The starting design is an antibody Fv directed at a CARDB domain-containing protein from Archaeoglobus veneficus. Its heavy chain lies along the target's strands, and both chains close around a short helix and the loop before it.

Target: MENLQLIAESIRFSNPVPSPGEKVRIEAKISNADEEPCSFVAVFYWAPEIIMSPQQAAMYATPEYEIHRQDVELRGRESISISFEWEAKEGFKCVFFYAK

Starting design: VH: QVQLVESGGGLVKPGGSLRLSCVSSGFSSTILAFSWVRQAPGGGLEWVANIFLSQPYPYYVDSVKGRFTSSRDNTKNSLFLQLNSLRAEDTGIYYCTRETIDESNWGQGTLVTVSS VL: DVVLTQSPLSLPVILGQPASISCRSSQSLLDKDGDNFLNWFQQRPGQSPRRLIYKASNRDSGVPERFSGSGSGTDFTLEISRVEAEDVGIYYCMQERHFPATFGQGTKVEIK

Here is the predicted structure of the unmutated complex.
């Protein structure tokens, strides 16, 4: 993956405090903060703890924690909204975005 | 080399406000965390807040929650920390930090003094 | 919050001799993959902190080979194999396994 400035501007839940197994809709806004266009796979993960560092994020960026993935193409400075459903896992604390 | 430059520190009375800025010279990875870390006059270091660019939620240490707000302006490679309801114990040097998987960079710091 | 306790707090050293700093954590810093999320920082007089070691034993780029980190779980050590004059300063351990990230109280290294 190249040097990209991809930003998760928002990640919103239809129910921010779901019961385990409850289906929630997640809506994420992803921005390309760079002037150059890019193509990537947007991958969303959940984690059972607050993520403070890239090293912690790497701990959960695995198939076990994957929620959704989607091919994305963005122009420079462009944003996209991505929506998907997720059956909430017990103990989740956050959802985060990776570009692959 | 990535450079981080903080500004906006100063002398304020208790209850006052300041807005700290951090300008980054650029990014070298898509997976970045920025943090604010402060150093008390006695040398103690305290992590205060961070923004992990792969999620929109800044996180704060309990002692500043509700008083400090972290934000970013991606068009200017800038981070901000709004300091409200300042207390004497908030006095210190405030560093902006940047972390990737294999890099860690700290700015030079900006001094905040909260005194009557 | 995780408390990191450094020992000693003051460490007078002799040039060319080894030096060792201990950091003990109130909670295990191991993650599910067996990595220890303990970092070591150096702060030279008048300068900002600089990371020397990450994940307990990995040397950051540009850090001299005389610095090494070891330990696991709750007990960690930073070693300087042969102290040089430029090693004067304050050394901090820092954990990022448990929210919020926390620092040890620091160890001041100075030449005898």
């Amino acid at each position: 993956m190249e040097n990209l400035q991809l930003i998760a501007e928002s990640i919103r839940f239809s129910n921010p405090v779901p019961s385990p197994g409850e289906k929630v809709r997640i809506e994420a806004k992803i921005s390309n903060a760079d002037e150059e266009p890019c193509s990537f796979v947007a991958v969303f993960y959940w984690a059972p703890e607050i993520i403070m560092s890239p090293q912690q994020a790497a701990m959960y960026a695995t198939p076990e924690y994957e929620i959704h993935r989607q091919d994305v193409e963005l122009r420079g400075r462009e944003s996209i909204s991505i929506s998907f459903e997720w059956e909430a896992k017990e103990g989740f604390k956050c959802v985060f975005f990776y570009a692959k | 080399q990535v450079q981080l430059v903080e500004s906006g520190g100063g002398l304020v009375k208790p209850g006052g406000s300041l807005r700290l800025s951090c300008v980054s010279s650029g990014f070298s990875s898509t997976i970045l965390a920025f943090s604010w870390v402060r150093q008390a006059p006695g040398g103690g270091l305290e992590w205060v807040a961070n923004i992990f660019l792969s999620q929109p939620y800044p996180y704060y240490v309990d002692s500043v929650k509700g008083r400090f707000t972290s934000s970013r302006d991606n068009t200017k490679n800038s981070l901000f920390l709004q300091l409200n309801s300042l207390r004497a114990e908030d006095t210190g040097i405030y560093y902006c930090t940047r972390e990737t998987i294999d890099e860690s960079n700290w700015g030079q710091g900006t001094l905040v003094t909260v005194s009557s | 919050d995780v408390v990191l306790t450094q020992s000693p707090l003051s460490l007078p050293v002799i040039l060319g001799q080894p030096a060792s700093i201990s950091c003990r954590s109130s909670q295990s810093l191991l993650d599910k993959d067996g990595d220890n999320f303990l970092n070591w920082f150096q702060q030279r007089p008048g300068q900002s902190p600089r990371r020397l070691i990450y994940k307990a034993s990995n040397r950051d780029s540009g850090v001299p080979e005389r610095f090494s980190g070891s330990g696991s779980g709750t007990d960690f050590t930073l070693e300087i194999s042969r102290v040089e004059a430029e090693d004067v300063g304050i050394y901090y351990c820092m954990q990022e396994r448990h929210f919020p990230a926390t620092f040890g109280q620091g160890t001041k290294v100075e030449i005898k």

Numbering runs sequentially along each chain. All structures and binding effects here are predicted, not measured. Each mutant is built from and compared with the working design, the best so far.

## Mutant 1

Is heavy-chain A33I with I101L a neutral change for binding? No, it is predicted to be beneficial, and both mutations enter the working design.

In CDR-H1, alanine only grazes target M52, S53 and P54, whereas isoleucine nestles against them, plausibly filling spare room. In CDR-H3, leucine keeps the contact with target P54 and its backbone hydrogen bond to Q55. Neither mutation is tested alone.

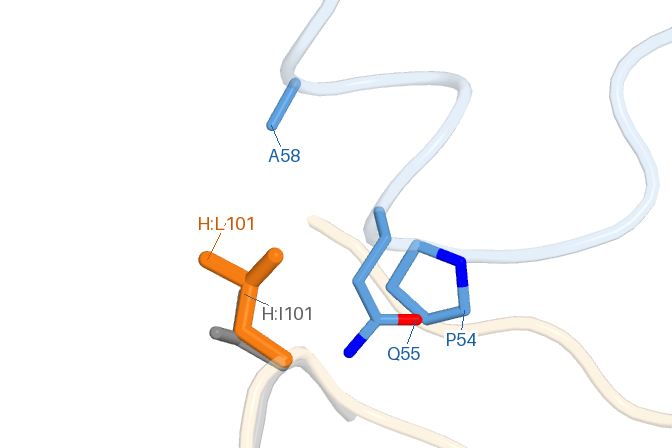
Heavy-chain I101L beside target P54, Q55 and A58, with the old side chain gray, the new orange and the target blue. Each close-up shows one of several predicted models, with close polar atoms joined by dashes; the text goes by what most predictions agree on, which may be fewer bonds.

## Mutant 2

Can I order heavy-chain Y57L with light-chain D31W without worrying about losing binding? Yes, predicted binding holds steady, though neither is adopted.

Leucine in CDR-H2 gives up tyrosine's contact and hydrogen bond with target I11. Tryptophan in CDR-L1 covers target Y60 as well as M59, but light-chain K32 stops resting against them. Gains and losses may cancel.

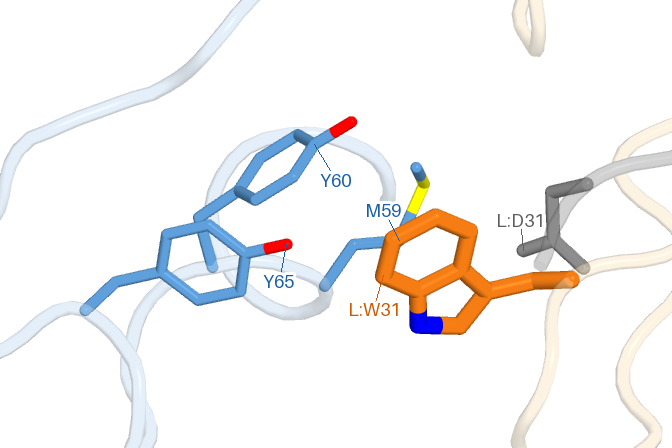
Light-chain D31W with target M59, Y60 and Y65.

## Mutant 3

Should I prioritize heavy-chain S29G? There is no particular reason to, as predicted binding is about unchanged.

This CDR-H1 serine skims target L4. Glycine forms a backbone-to-backbone hydrogen bond there, but serine stays in the working design.

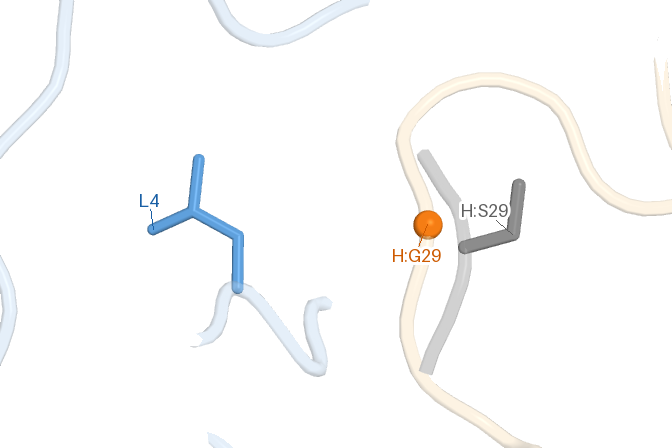
Heavy-chain S29G next to target L4.

## Mutant 4

Do heavy-chain L53E and S54R with light-chain E96K and A101P raise binding? They don't; predicted binding falls sharply.

The mutant cannot be placed reliably, so only the old contacts are known. Heavy-chain L53 and S54 pair with the backbones of target A8 and F97, while light-chain E96 meets target S53 and A101 brushes M52. Large charged side chains may disturb the strand pairing, but no single mutation can be blamed.

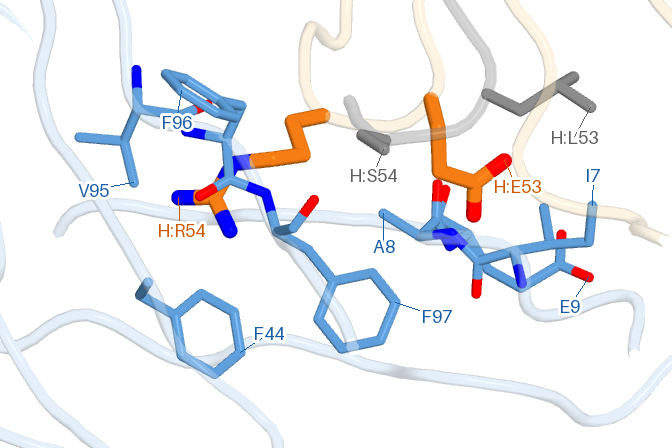
Heavy-chain L53E and S54R overlaid on the earlier pose, near target A8 and F97.

## Mutant 5

How does heavy-chain L101F with light-chain R97L affect recognition of the target? Predicted recognition looks essentially the same, so neither is kept.

Phenylalanine reaches beyond target P54 to A58 and Y98. Leucine in CDR-L3 trades arginine's salt bridge with target E49 for contact with M59 and a backbone hydrogen bond to Q56. The added contacts may offset the lost charge pair.

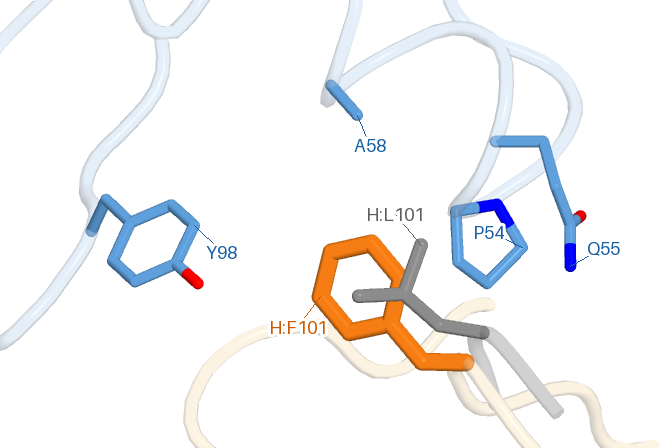
Heavy-chain L101F among target P54, Q55, A58 and Y98.

## Mutant 6

Is heavy-chain S28T neutral as far as binding goes? Yes, it is predicted to be neutral, and serine remains.

Both small hydroxyl side chains only brush target L4 and Q5, so the extra methyl group apparently finds little to do.

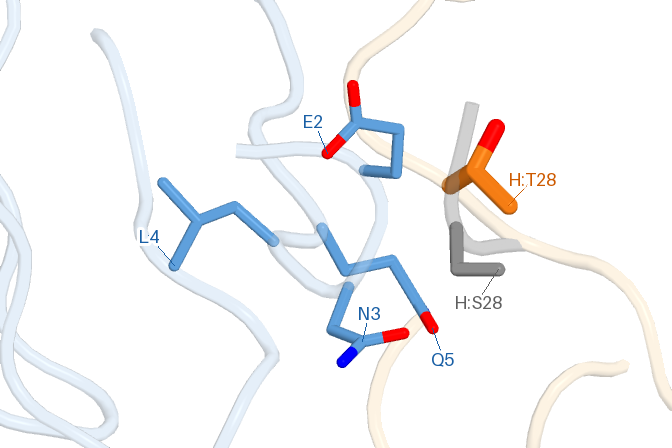
Heavy-chain S28T alongside target E2 to Q5.

## Mutant 7

Can I safely order heavy-chain N50P with light-chain F37A? No, binding is expected to drop, and the pair is set aside.

Proline cannot donate asparagine's hydrogen bond to the backbone of target I51. Alanine lacks the ring that leans on target Q55 and Q56 in the helix. Either loss could matter.

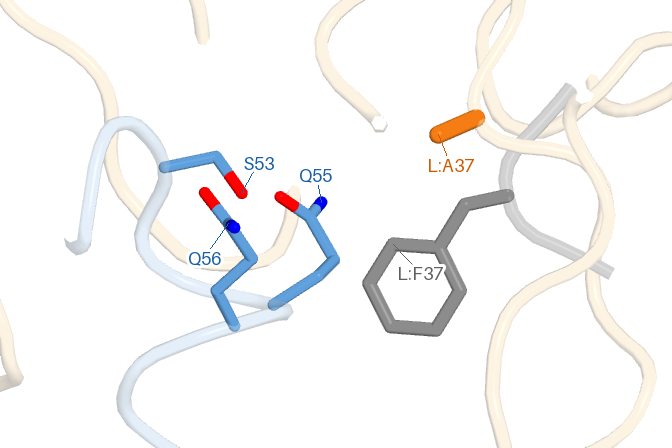
Light-chain F37A facing target S53, Q55 and Q56.

## Mutant 8

Does heavy-chain F27Y deserve priority? Not particularly; predicted binding barely moves, and phenylalanine stays.

Either CDR-H1 ring rests against target Q5. Tyrosine adds a backbone hydrogen bond to target N3, without evident benefit.

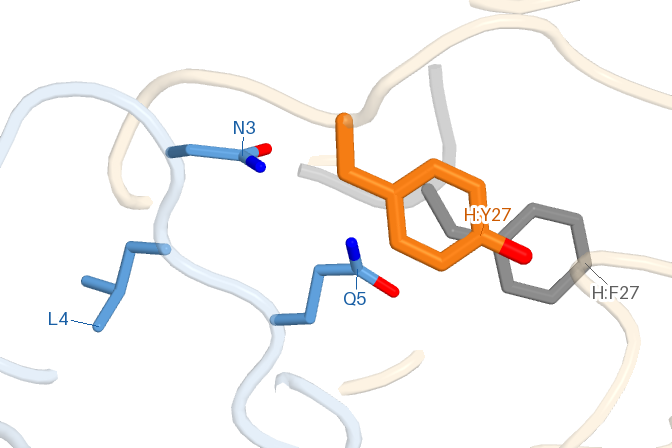
Heavy-chain F27Y near target N3, L4 and Q5.

## Mutant 9

Do heavy-chain S28T, S54A and Q55A with light-chain E96Q raise binding? They are predicted to, and all four join the working design.

Heavy-chain T28 now sits against target Q5. A54 loses serine's side-chain hydrogen bond but retains the backbone pairing and contact with target F97. A55, like the glutamine before it, only skirts target C94 to F96. Light-chain Q96 exchanges contact with target S53 for a hydrogen bond to the M52 backbone.

Nearby, heavy-chain P56 reaches target F13, and Y59 and N74 gain hydrogen bonds to target K93 and E9, although L53 loses its bond to A8. Smaller side chains may let CDR-H2 settle against the strands. S28T alone was neutral, but the credit cannot be divided further.

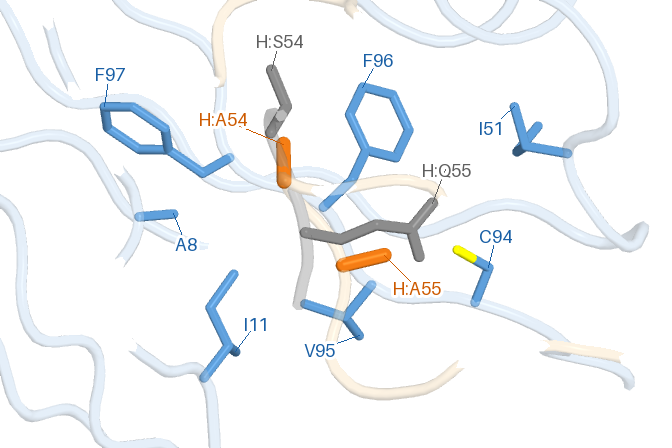
Heavy-chain S54A and Q55A near target I11 and C94 to F97.

## Mutant 10

What do heavy-chain F52L, A55L and L101Y with light-chain R97K do to recognition? Predicted recognition suffers badly, and none is kept.

Heavy-chain L52 still meets target I51 but loses the ring's reach to A57 and F96. L55 presses on target C94, and Y101 shifts from target P54 toward A58. Light-chain K97 preserves the salt bridge. Heavy-chain N50 and Y59 lose their hydrogen bonds, suggesting a poorer fit along CDR-H2.

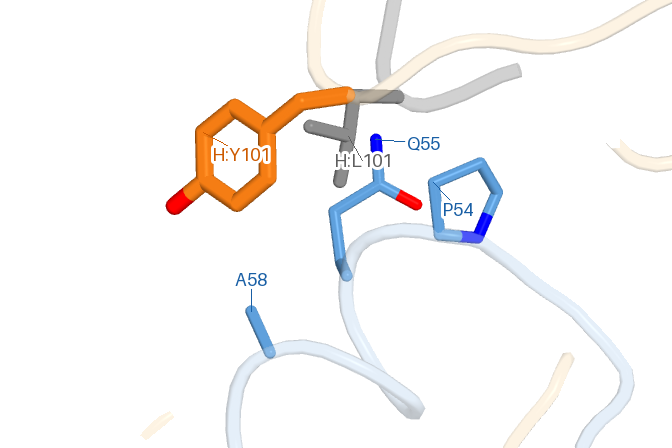
Heavy-chain L101Y beside target P54, Q55 and A58.

## Mutant 11

Is light-chain K32F neutral for binding? No, it is predicted to be detrimental, so lysine stays.

Both side chains lie against target M59 and Y60, but only lysine hydrogen-bonds to the M59 backbone. A donor probably suits the free carbonyls at this helix end better than a nonpolar ring does.

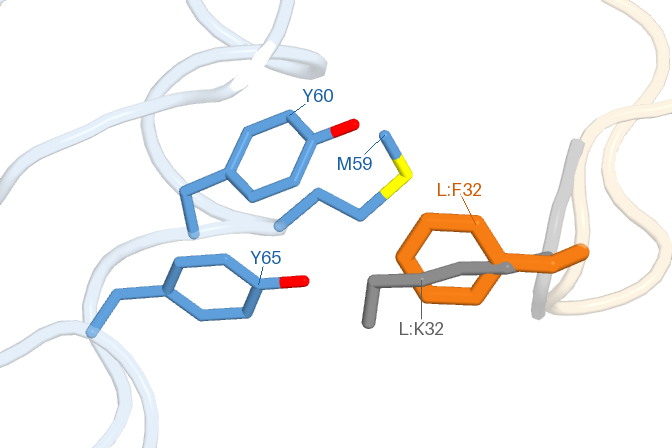
Light-chain K32F with target M59, Y60 and Y65.

## Mutant 12

Can I order heavy-chain T28V and A55K with light-chain Y54L and R97K without losing binding? No, a steep drop is predicted, and the working design stands.

No dependable arrangement emerges. Beforehand, heavy-chain T28 meets target Q5 and A55 sits near I11 and F96, while light-chain framework Y54 grazes target Q55 and R97 pairs with E49. Lysine may fit poorly in heavy-chain A55's largely nonpolar surroundings, though that is not tested separately.

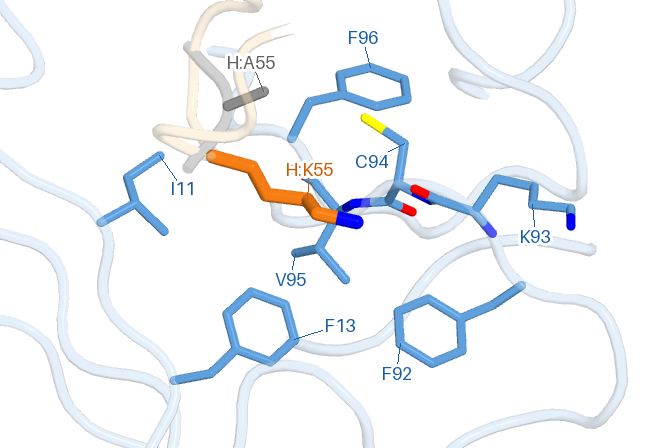
Heavy-chain A55K overlaid on the earlier pose, near target I11, F13 and F92 to F96.

## Mutant 13

Should I prioritize heavy-chain I33N and A54M with light-chain K32L and Q96R? No, pass them over; predicted binding falls a long way.

This mutant's placement is also uncertain. It puts a polar group where heavy-chain I33 covers target M52 to P54, and adds bulk beside target F97. It also replaces the light-chain residues that hydrogen-bond to target M59 and M52. Any of these could contribute.

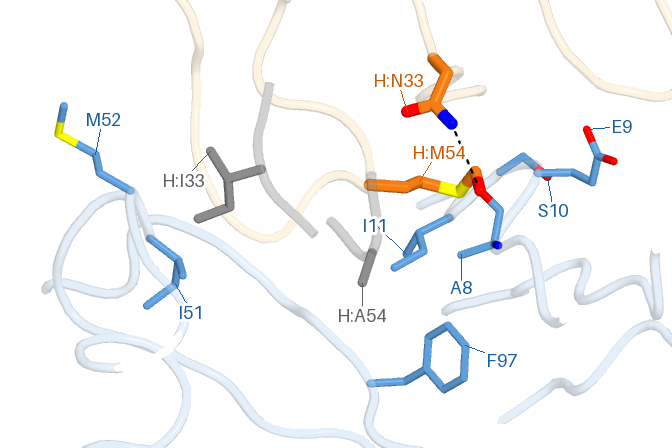
Heavy-chain A54M and I33N with target A8 to I11, I51, M52 and F97.

## Mutant 14

Does light-chain K32R raise binding? It doesn't; predicted binding is flat, and lysine is retained.

Arginine preserves the hydrogen bond to target M59 that phenylalanine lost, supporting the value of a donor here. Its new salt bridge with target E64 and hydrogen bond to Y65 bring no clear gain.

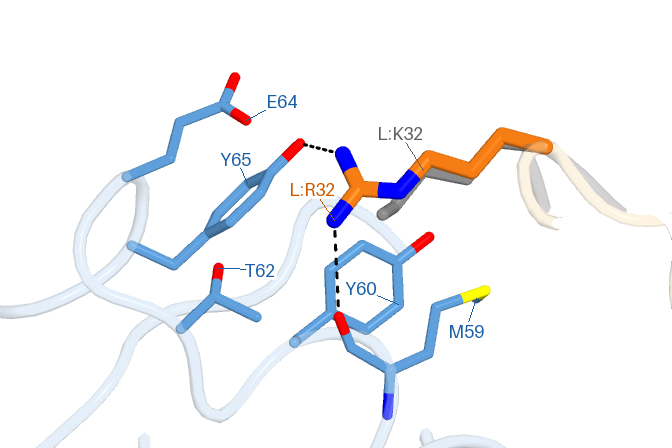
Light-chain K32R among target M59, Y60, T62, E64 and Y65.

## Mutant 15

How does heavy-chain Y57W affect recognition? Predicted recognition improves, and tryptophan enters the working design.

By now tyrosine makes only glancing contact with target P16. The broader tryptophan ring lies against target F13, probably burying more nonpolar surface. As the sole mutation, it earns the credit.

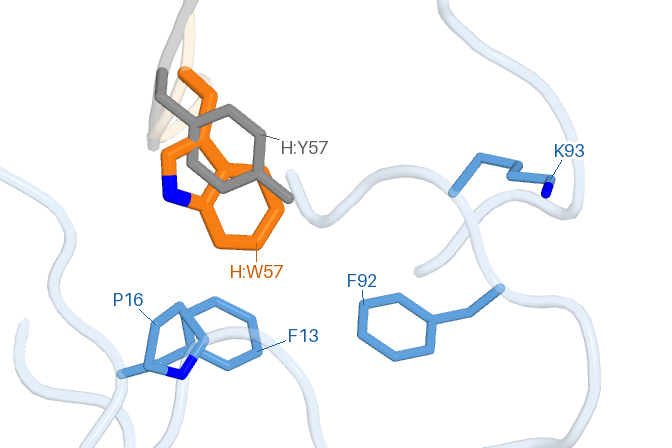
Heavy-chain Y57W near target F13, P16, F92 and K93.

## Mutant 16

Is heavy-chain W57A with light-chain F37L neutral for binding? No, it is predicted to be strongly detrimental, and both rings stay.

Alanine cannot reach target F13, and leucine scarcely meets target Q55 and Q56. Heavy-chain T28 also lets go of target Q5 and I7. Removing aromatic support at separate sites may loosen the whole fit.

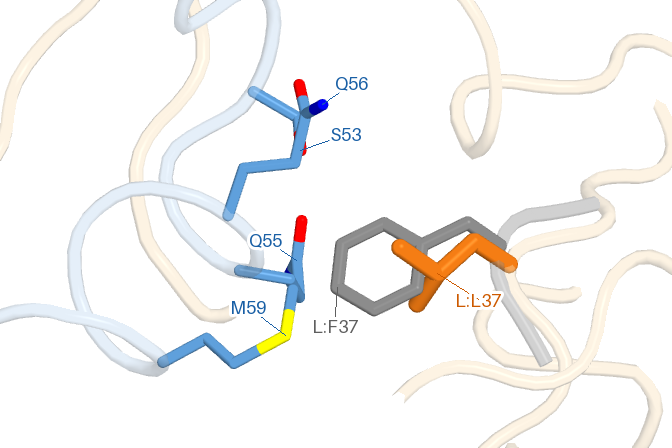
Light-chain F37L facing target S53, Q55, Q56 and M59.

## Mutant 17

Can I order light-chain N58E without worrying? Yes, binding is expected to hold steady, though the mutation is not adopted.

Neither side chain at this CDR-L2 position makes lasting contact with the target, which probably explains the indifference.

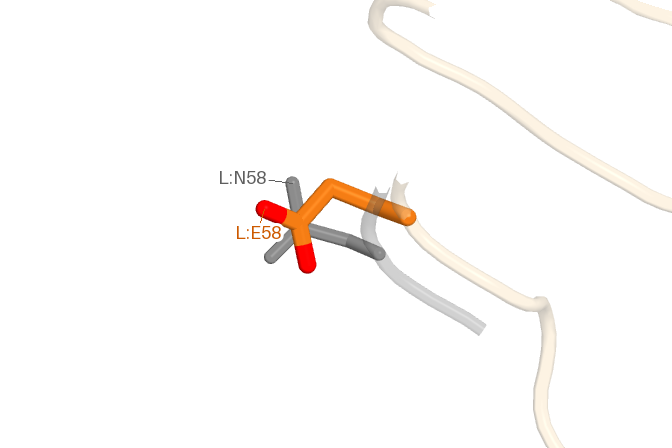
Light-chain N58E, with no target residue close enough to draw.

## What the target wants

Mutant 15 is the best overall, predicted to bind far better than the start, with a confidently modelled interface. It carries heavy-chain S28T, A33I, S54A, Q55A, Y57W and I101L, plus light-chain E96Q.

Final design: VH: QVQLVESGGGLVKPGGSLRLSCVSSGFTSTILIFSWVRQAPGGGLEWVANIFLAAPWPYYVDSVKGRFTSSRDNTKNSLFLQLNSLRAEDTGIYYCTRETLDESNWGQGTLVTVSS VL: DVVLTQSPLSLPVILGQPASISCRSSQSLLDKDGDNFLNWFQQRPGQSPRRLIYKASNRDSGVPERFSGSGSGTDFTLEISRVEAEDVGIYYCMQQRHFPATFGQGTKVEIK

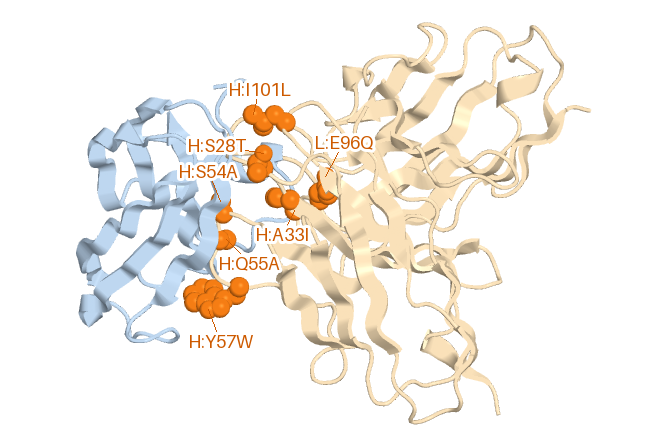
The final complex, with the target pale blue, the binder pale orange and mutated side chains as orange spheres.

Along the strands, the predictions favor heavy-chain tryptophan at 57 against target F13, an aromatic ring at 52 against I51 and F96, and small residues at 54 and 55 beside the backbone pairing with F97.

Around the helix and preceding loop, they favor nonpolar heavy-chain residues at 33 and 101 against target P54, and heavy-chain N50 bonding to the I51 backbone. In the light chain, they favor a ring at 37 against target Q55 and Q56, and lysine or arginine at 32 donating to the M59 backbone.

The predictions argue against removing that donor, shrinking those rings, or putting bulk or charge at heavy-chain 54 and 55, although the latter two warnings rest on combined mutations. Extra hydrogen bonds toward the target's N-terminus appear to add little.